Biochemist: The target is a glutathione S-transferase family protein from Acinetobacter: QKQQFKPTKPQDLQQYIYWMHYAEGSLMPLLVMTLVMNNVNKHVPWLIQPVAKKITEGVKANFVRPRMKDHISFLENYLAEHEYFAGDFSFADIQMSFPLEALQSRLQGKYPNIQAFLHRIQQRPAFQKAKQKGMGSNERNCADI

The starting design is a 63-residue minibinder: QFSAVDQVIAAAEYMGDDKAKKMAKELEKLMEKAEKNDGDIDLEEKVPQLGMELFQYLKAKAQ

Structure prediction before any mutation:
């Protein structure tokens, strides 16, 4: 069976389009905002760091974290009933992997379905083949000699 | 961690597009450089950026 990265069934295509936009429009902006706030804290002079920390922590705690928690809970519930985001594995799963991997360190021990999804992606034969190919290019070159 | 980027590289290899494979090799070299320079924020940001660029190219080719 040929690997298709874009679904053809209408139901799966509808989910594919939804999740492609969800990753960029709903999830990534909150991650970017977190990175910006962290950058502010890294680059302010020591004299104003306590004020800067209070402001940036306030933004993260009162704006970013509640919205991120809602998204993570929504995604956790979705992945309880779905192996992949849009039927069979597709580009939607790759698209969603980018923000979910960025969040992974913050999910420690709380969201098993998201963690299982990321593990499934990491363990795919195509992923394992790509890792072997990176190392095996040296072995292939040696074997050709 | 660059698991999403690794999947993009695997997709590029599976699809067999010559340009995509060339981009994937460049991306692999950048990832190796990032591993050797652990903590380099520029490299850690550039890898996902180039991964996303390759991903956009693959999406266009998969029509």
């Amino acid at each position: 069976q040929k690997q298709q990265f874009k679904p053809t069934k209408p139901q799966d295509l509808q989910q594919y389009i939804y999740w492609m936009h969800y990753a960029e429009g709903s999830l990534m902006p909150l991650l970017v905002m977190t990175l910006v706030m962290n950058n502010v804290n890294k680059h302010v002079p020591w004299l104003i760091q306590p004020v800067a920390k209070k402001i940036t922590e306030g933004v993260k705690a009162n704006f970013v974290r509640p919205r991120m928690k809602d998204h993570i809970s929504f995604l956790e519930n979705y992945l309880a009933e779905h192996e992949y985001f849009a039927g069979d594995f597709s580009f939607a799963d790759i698209q969603m992997s980018f923000p979910l991997e960025a969040l992974q360190s913050r999910l420690q021990g709380k969201y098993p379905n998201i963690q299982a999804f990321l593990h499934r992606i990491q363990q795919r034969p195509a992923f394992q083949k790509a890792k072997q190919k990176g190392m095996g290019s040296n072995e292939r070159n040696c074997a050709d000699i | 961690q660059f698991s999403a980027v690794d999947q993009v590289i695997a997709a590029a290899e599976y699809m067999g597009d010559d340009k995509a494979k060339k981009m994937a090799k460049e991306l692999e070299k950048l990832m190796e450089k990032a591993e050797k320079n652990d903590g380099d924020i520029d490299l850690e940001e550039k890898v996902p950026q180039l991964g996303m660029e390759l991903f956009q190219y693959l999406k266009a080719k998969a029509q």

How does it sit?

Structural biologist: Binder helix 1 runs along target Phe5, Ile94, Phe98 and Phe127, with backbone hydrogen bonds to target Glu101. Helix 3 covers target Phe91, Gln95 and Met20. Every structure and binding effect here, however plausible, is computed rather than measured.

Biochemist: What about A4L+Q7E, in helix 1? Ala4 sits against target Ser97 and Phe98, while Gln7 contacts target Ile94, Ile121 and Phe127 and hydrogen-bonds to the Ile121 backbone.

Structural biologist: That variant scores below the start. Glu7 forms a salt bridge with target Arg124, but the pose shifts and both swapped positions lose their backbone hydrogen bonds. Leucine's bulk or glutamate's inability to donate a hydrogen bond could be responsible.

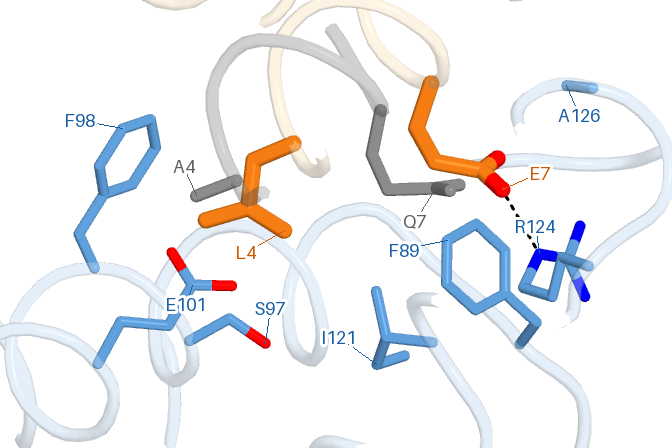
A4L+Q7E near target Phe98, Glu101, Ile121 and Arg124, with old side chains gray, new ones orange and target residues blue. Only one of the repeated predictions is pictured each time, with dashes for its possible hydrogen bonds; only those that persist from model to model count as bonds in the text.

Biochemist: And S3Q+Q7N? Ser3 has a backbone hydrogen bond to target Glu101, and Gln7 reaches target Ile121.

Structural biologist: The calculation disfavors it. Binder Gln3 adds a hydrogen bond to target Gln122, but in the shifted pose Asn7 touches only target Phe127. Asparagine may be too short to reach Ile121.

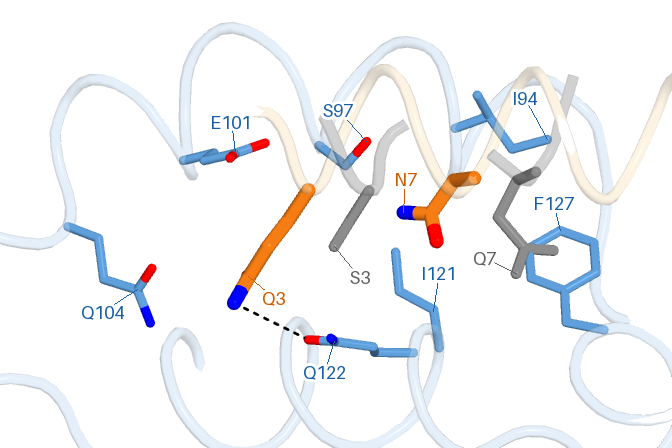
S3Q+Q7N with target Glu101, Ile121, Gln122 and Phe127.

Biochemist: In Q1L+E13R, the binder's terminal Gln1 only grazes target Glu101, while Glu13 in helix 1 pairs with target Lys133.

Structural biologist: It is predicted to be harmless, with no gain either. The binder docks differently, with a backbone hydrogen bond from Leu1 to target Gln95 and no steady partner for Arg13. The start remains the incumbent.

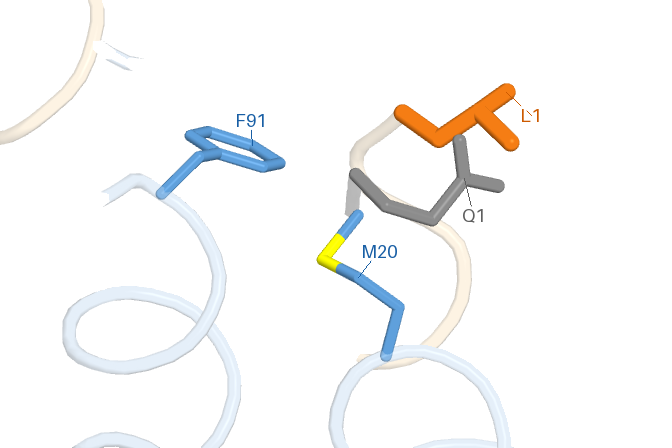
Q1L near target Met20 and Phe91, with the old binder superposed on the new pose.

Biochemist: Q7D+E45M changes Gln7, the partner of target Ile121, and Glu45, which has no steady target contact from helix 3.

Structural biologist: This one scores below the incumbent. Met45 finds no partner either. Asp7 keeps target Ile94 and Phe127 but loses Ile121, again suggesting that reach and a hydrogen-bond donor matter.

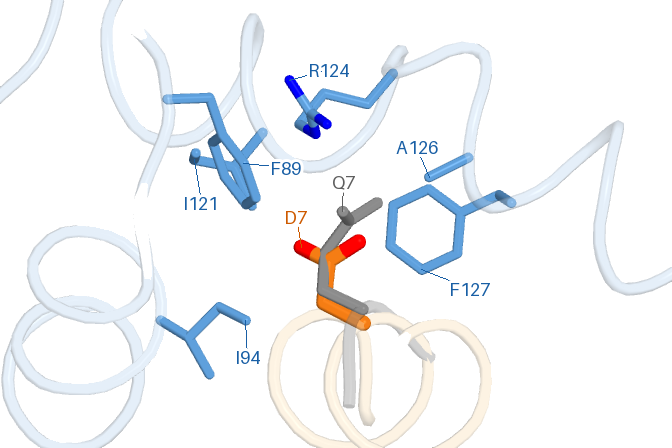
Q7D among target Ile94, Ile121, Arg124 and Phe127.

Biochemist: What of S3K+I41Q? Ser3 bonds to target Glu101, and Ile41 in helix 3 brushes target Lys42.

Structural biologist: The pair is predicted to be harmful. The binder adopts another pose, with Lys3 against target Glu24 and Gln41 against target Phe5. Those contacts don't reveal which swap is responsible.

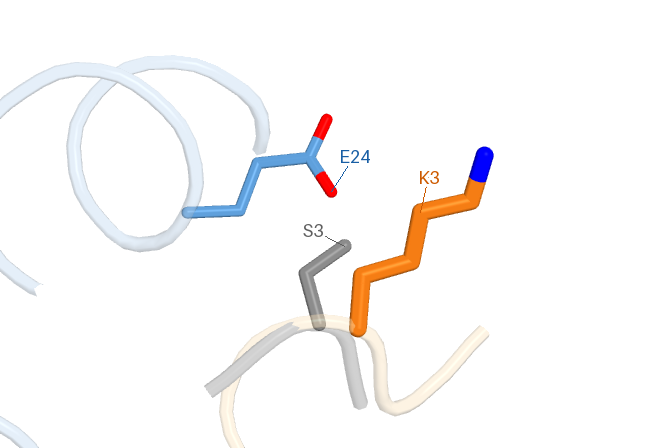
S3K beside target Glu24, with the old binder overlaid on the new pose.

Biochemist: P48F replaces a helix 3 proline that lightly touches target Phe98.

Structural biologist: It scores far below the incumbent, and the binder has no reliable placement. A large ring may not fit here, though no contacts are available to support that.

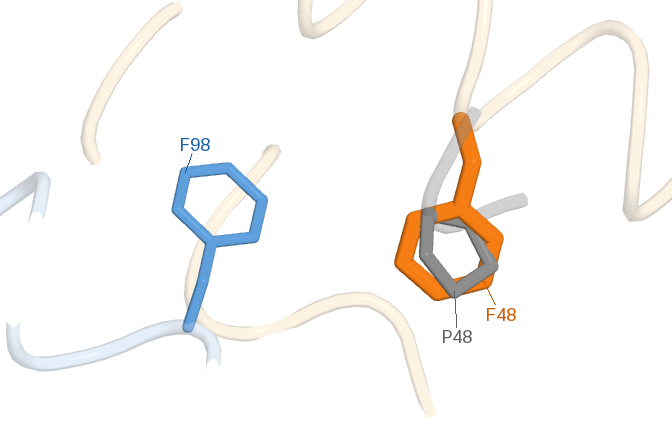
P48F beside target Phe98.

Biochemist: And P48L+F55L? Pro48 borders target Phe98, and Phe55, further along helix 3, rests on target Phe91, Ile94 and Gln95.

Structural biologist: The calculation disfavors the combination. Leu48 meets target Phe98 and Leu55 keeps the old partners, but the pose shifts, parting Gln7 from target Phe127 and Ala62 from target Phe91. Extra bulk at 48 may nudge the binder aside.

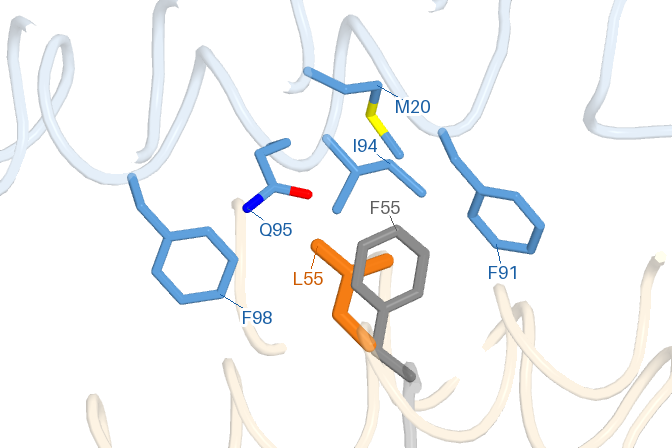
F55L with target Phe91, Ile94, Gln95 and Phe98.

Biochemist: E28K+Q56L involves Glu28 in helix 2, without a steady target contact, and Gln56 in helix 3, just touching target Glu24.

Structural biologist: That scores below the incumbent, in a different pose. Lys28 has no steady partner and Leu56 merely skims target Ile145, so the contacts explain little.

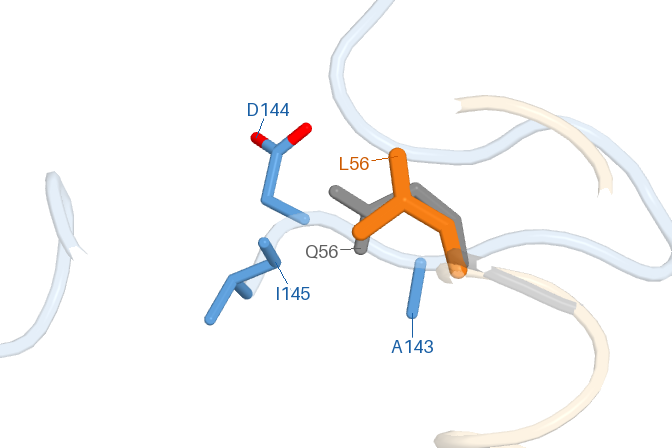
Q56L near target Asp144 and Ile145, with the old binder superposed on the new pose.

Biochemist: What does L58R do? Leu58 in helix 3 makes glancing contact with target Phe91.

Structural biologist: It is predicted to be very harmful, leaving no trustworthy pose. A long, charged side chain may suit this hydrophobic patch poorly, or disturb the binder's own packing.

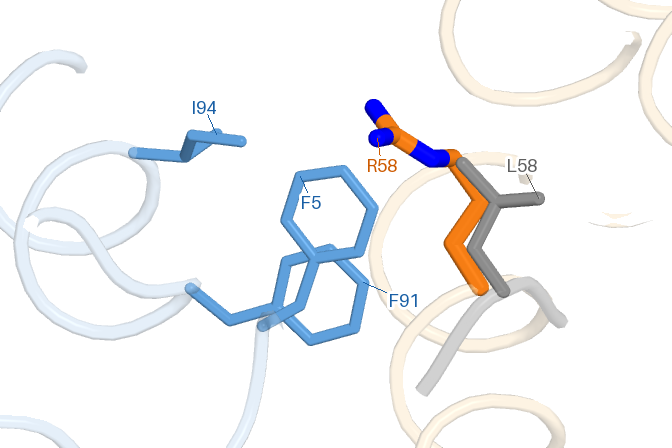
L58R near target Phe5, Phe91 and Ile94, with the variant placed in the earlier pose.

Biochemist: D6N alters Asp6, which lies against target Phe127 from helix 1.

Structural biologist: The calculation favors it, making it the new incumbent. Asn6 only brushes target Lys131, and the shifted pose loses contacts with target Phe127 and Ala126. Removing a charge beside an aromatic ring may help, but the contacts don't explain the gain.

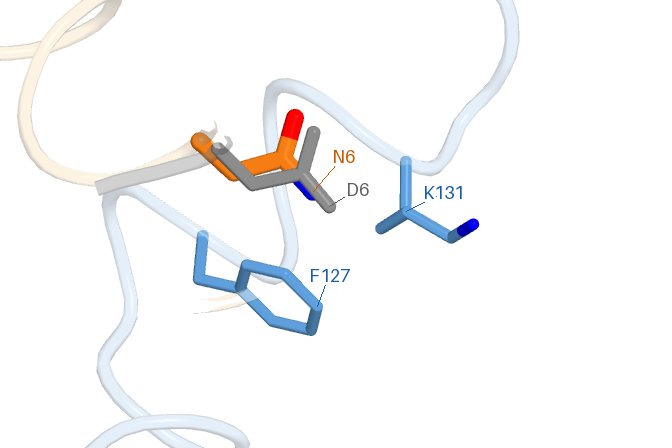
D6N with target Phe127 and Lys131.

Biochemist: On that background, how does Q7E+A11G fare? Gln7 now hydrogen-bonds to target Arg124 as well as Ile121, and Ala11 in helix 1 touches target Phe5.

Structural biologist: It scores below the incumbent. Glu7 trades the Ile121 bond for a salt bridge with target Arg124, and Gly11 loses target Phe5. Glycine also tends to loosen helices, so both swaps could contribute.

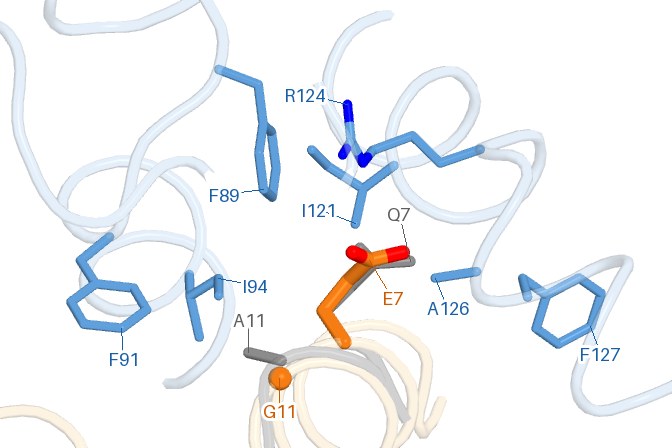
Q7E+A11G near target Phe91, Ile94, Ile121 and Arg124.

Biochemist: Consider A4F+K59F. Ala4 nestles against target Ser97 and Phe98. Lys59 in helix 3 lies along target Met20 and Phe91, with polar bonds to target Glu24 and Gln95.

Structural biologist: The calculation strongly disfavors it and finds no dependable pose. Phenylalanine may overfill position 4, and it cannot make lysine's polar bonds at 59.

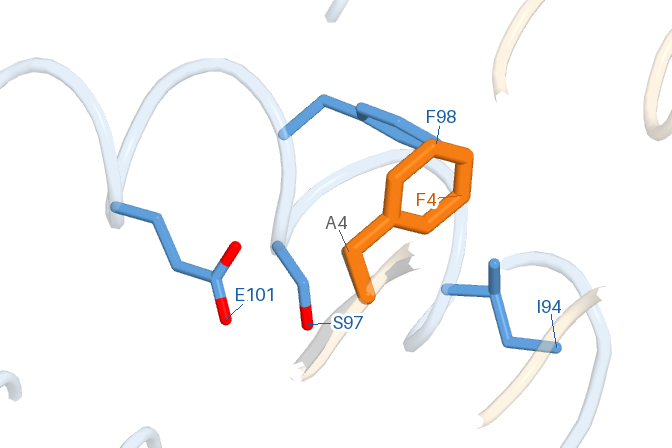
A4F near target Ser97, Phe98 and Glu101, with the variant placed in the earlier pose.

Biochemist: And E28R alone? Glu28 still has no steady target contact.

Structural biologist: It scores level with the incumbent and isn't carried forward. The pose is different, but Arg28 finds no lasting partner either.

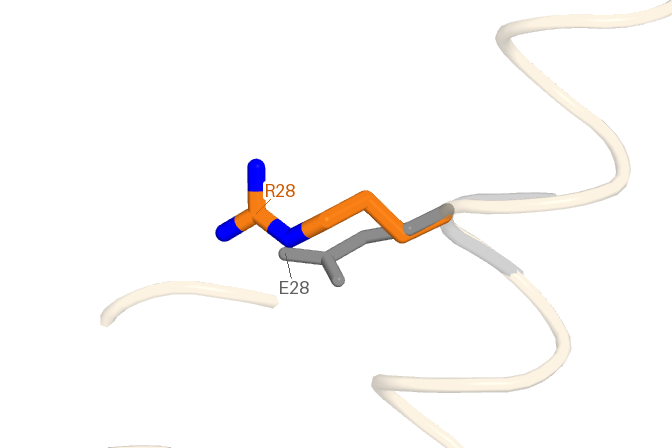
E28R with the old binder overlaid on the new pose and no target residue near enough to draw.

Biochemist: N6Y+Y14E changes two helix 1 residues. Asn6 grazes target Lys131, while Tyr14 contacts target Gln3 and Phe5 and hydrogen-bonds to the Gln3 backbone.

Structural biologist: This scores far above the incumbent and replaces it. In a shifted pose, Tyr6 spreads across target Phe127, Ala130, Lys131 and Gly134, and Glu14 forms a salt bridge with target Arg124. Ile9 and Ala10 also settle onto target Ala130 and Ala126. Broader packing and charge pairing both plausibly help, though their shares are unknown.

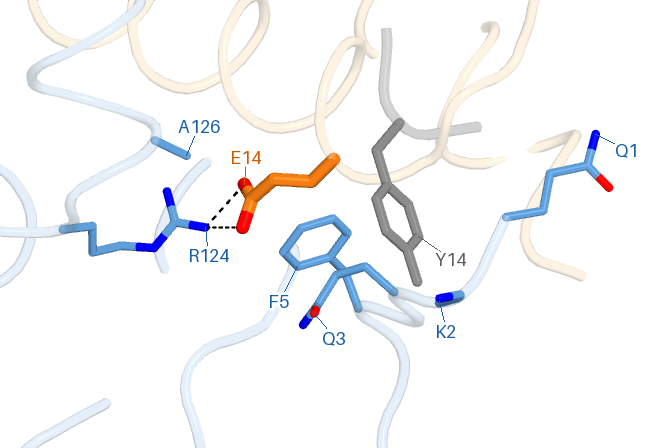
Y14E with target Gln3, Phe5, Arg124 and Ala126.

Biochemist: What about E14R, where Glu14 pairs with target Arg124 and touches target Gln3, Phe5 and Ala126?

Structural biologist: The swap is predicted to be very harmful. Arg14 holds no steady contact, and Tyr6 loses target Lys131 and Gly134. Replacing attraction to Arg124 with repulsion is the likely cause.

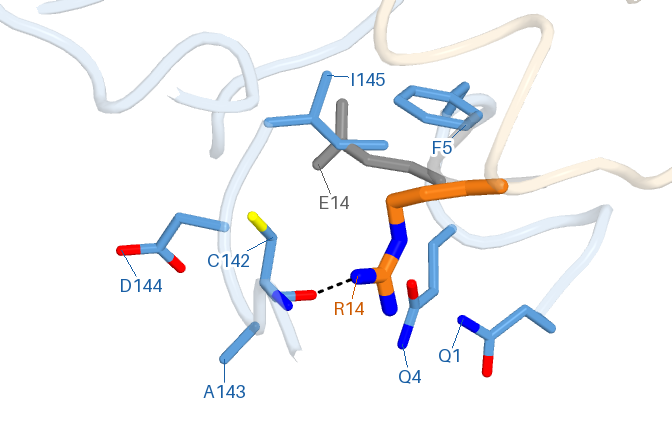
E14R near target Gln1, Gln4, Phe5 and Asp144.

Biochemist: And Y6E+E14Y? Tyr6 covers the patch around target Phe127, and Glu14 holds target Arg124.

Structural biologist: It scores far below the incumbent. Tyr14 regains its bond to the target's Gln3 backbone, but the salt bridge is gone and Glu6 has no steady partner. Losing both the ring's packing and the charge pair probably explains it.

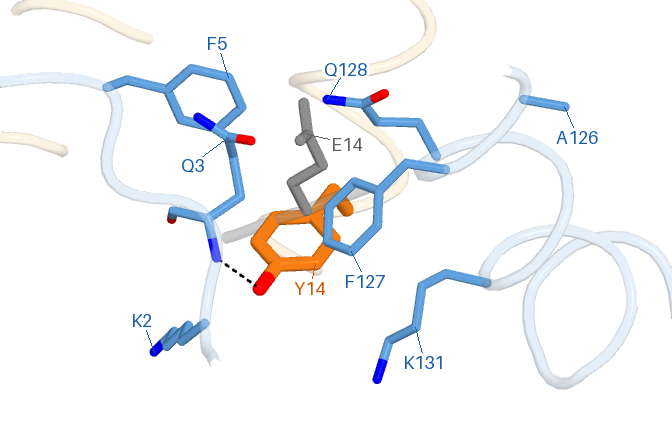
E14Y with target Lys2, Gln3 and Phe5.

Biochemist: What about E28R+F55L? In this incumbent, Glu28 forms a salt bridge with target Lys133, and Phe55 rests on target Phe91, Ile94 and Gln95.

Structural biologist: The calculation favors it, so both swaps are kept. Arg28 lies against target Lys133 and hydrogen-bonds to the backbone of target Ala130. Leu55 retains its partners, and Val5 regains target Phe98. Neither swap was part of a gain earlier, so the benefit may depend on the changed pose, and neither can take sole credit.

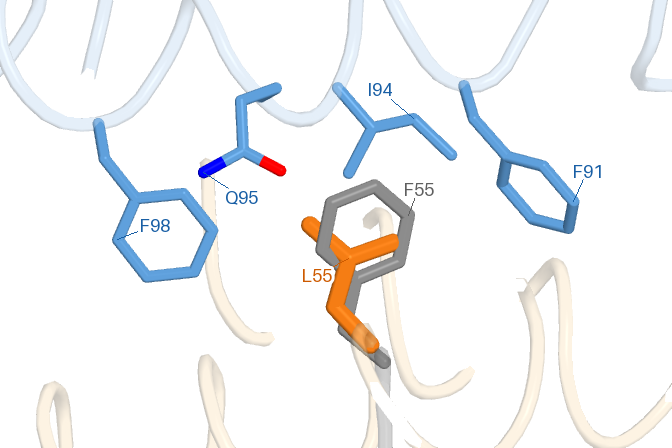
F55L against target Phe91, Ile94, Gln95 and Phe98.

Biochemist: Which design is best overall?

Structural biologist: That one, which carries D6Y+Y14E+E28R+F55L relative to the start and scores far above it, with a confidently predicted interface.

Its sequence is: QFSAVYQVIAAAEEMGDDKAKKMAKELRKLMEKAEKNDGDIDLEEKVPQLGMELLQYLKAKAQ

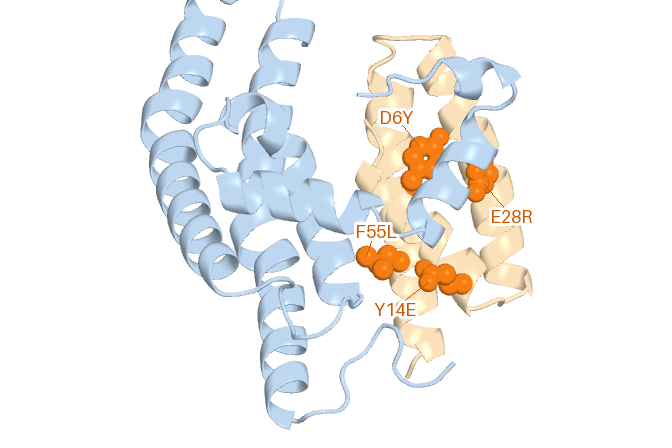
The final complex, with the target pale blue, the binder pale orange and side chains that differ from the start as orange spheres.

Biochemist: So what does this target want from a binder?

Structural biologist: The predictions favor a helix 1 with small Ala4 against target Ser97 and Phe98, backbone bonds to target Glu101, and Ala11 against target Phe5. Position 7 seems to need glutamine's reach and donor group for target Ile121, since every variant replacing it scores lower, although always alongside another swap. The largest gain combines an aromatic ring at 6, over target Phe127 and Ala130, with an acid at 14 facing target Arg124.

In helix 3, they favor hydrophobic residues at 52, 55 and 58 over target Phe98, Ile94 and Phe91, with Lys59 reaching target Gln95. Arginine at 28 fits when helix 2 can reach the target. They argue against arginine at 14 or 58 and phenylalanine at 48 and, less certainly because the swaps are paired, against bulk at 4, glutamate at 6, glycine at 11 and phenylalanine at 59.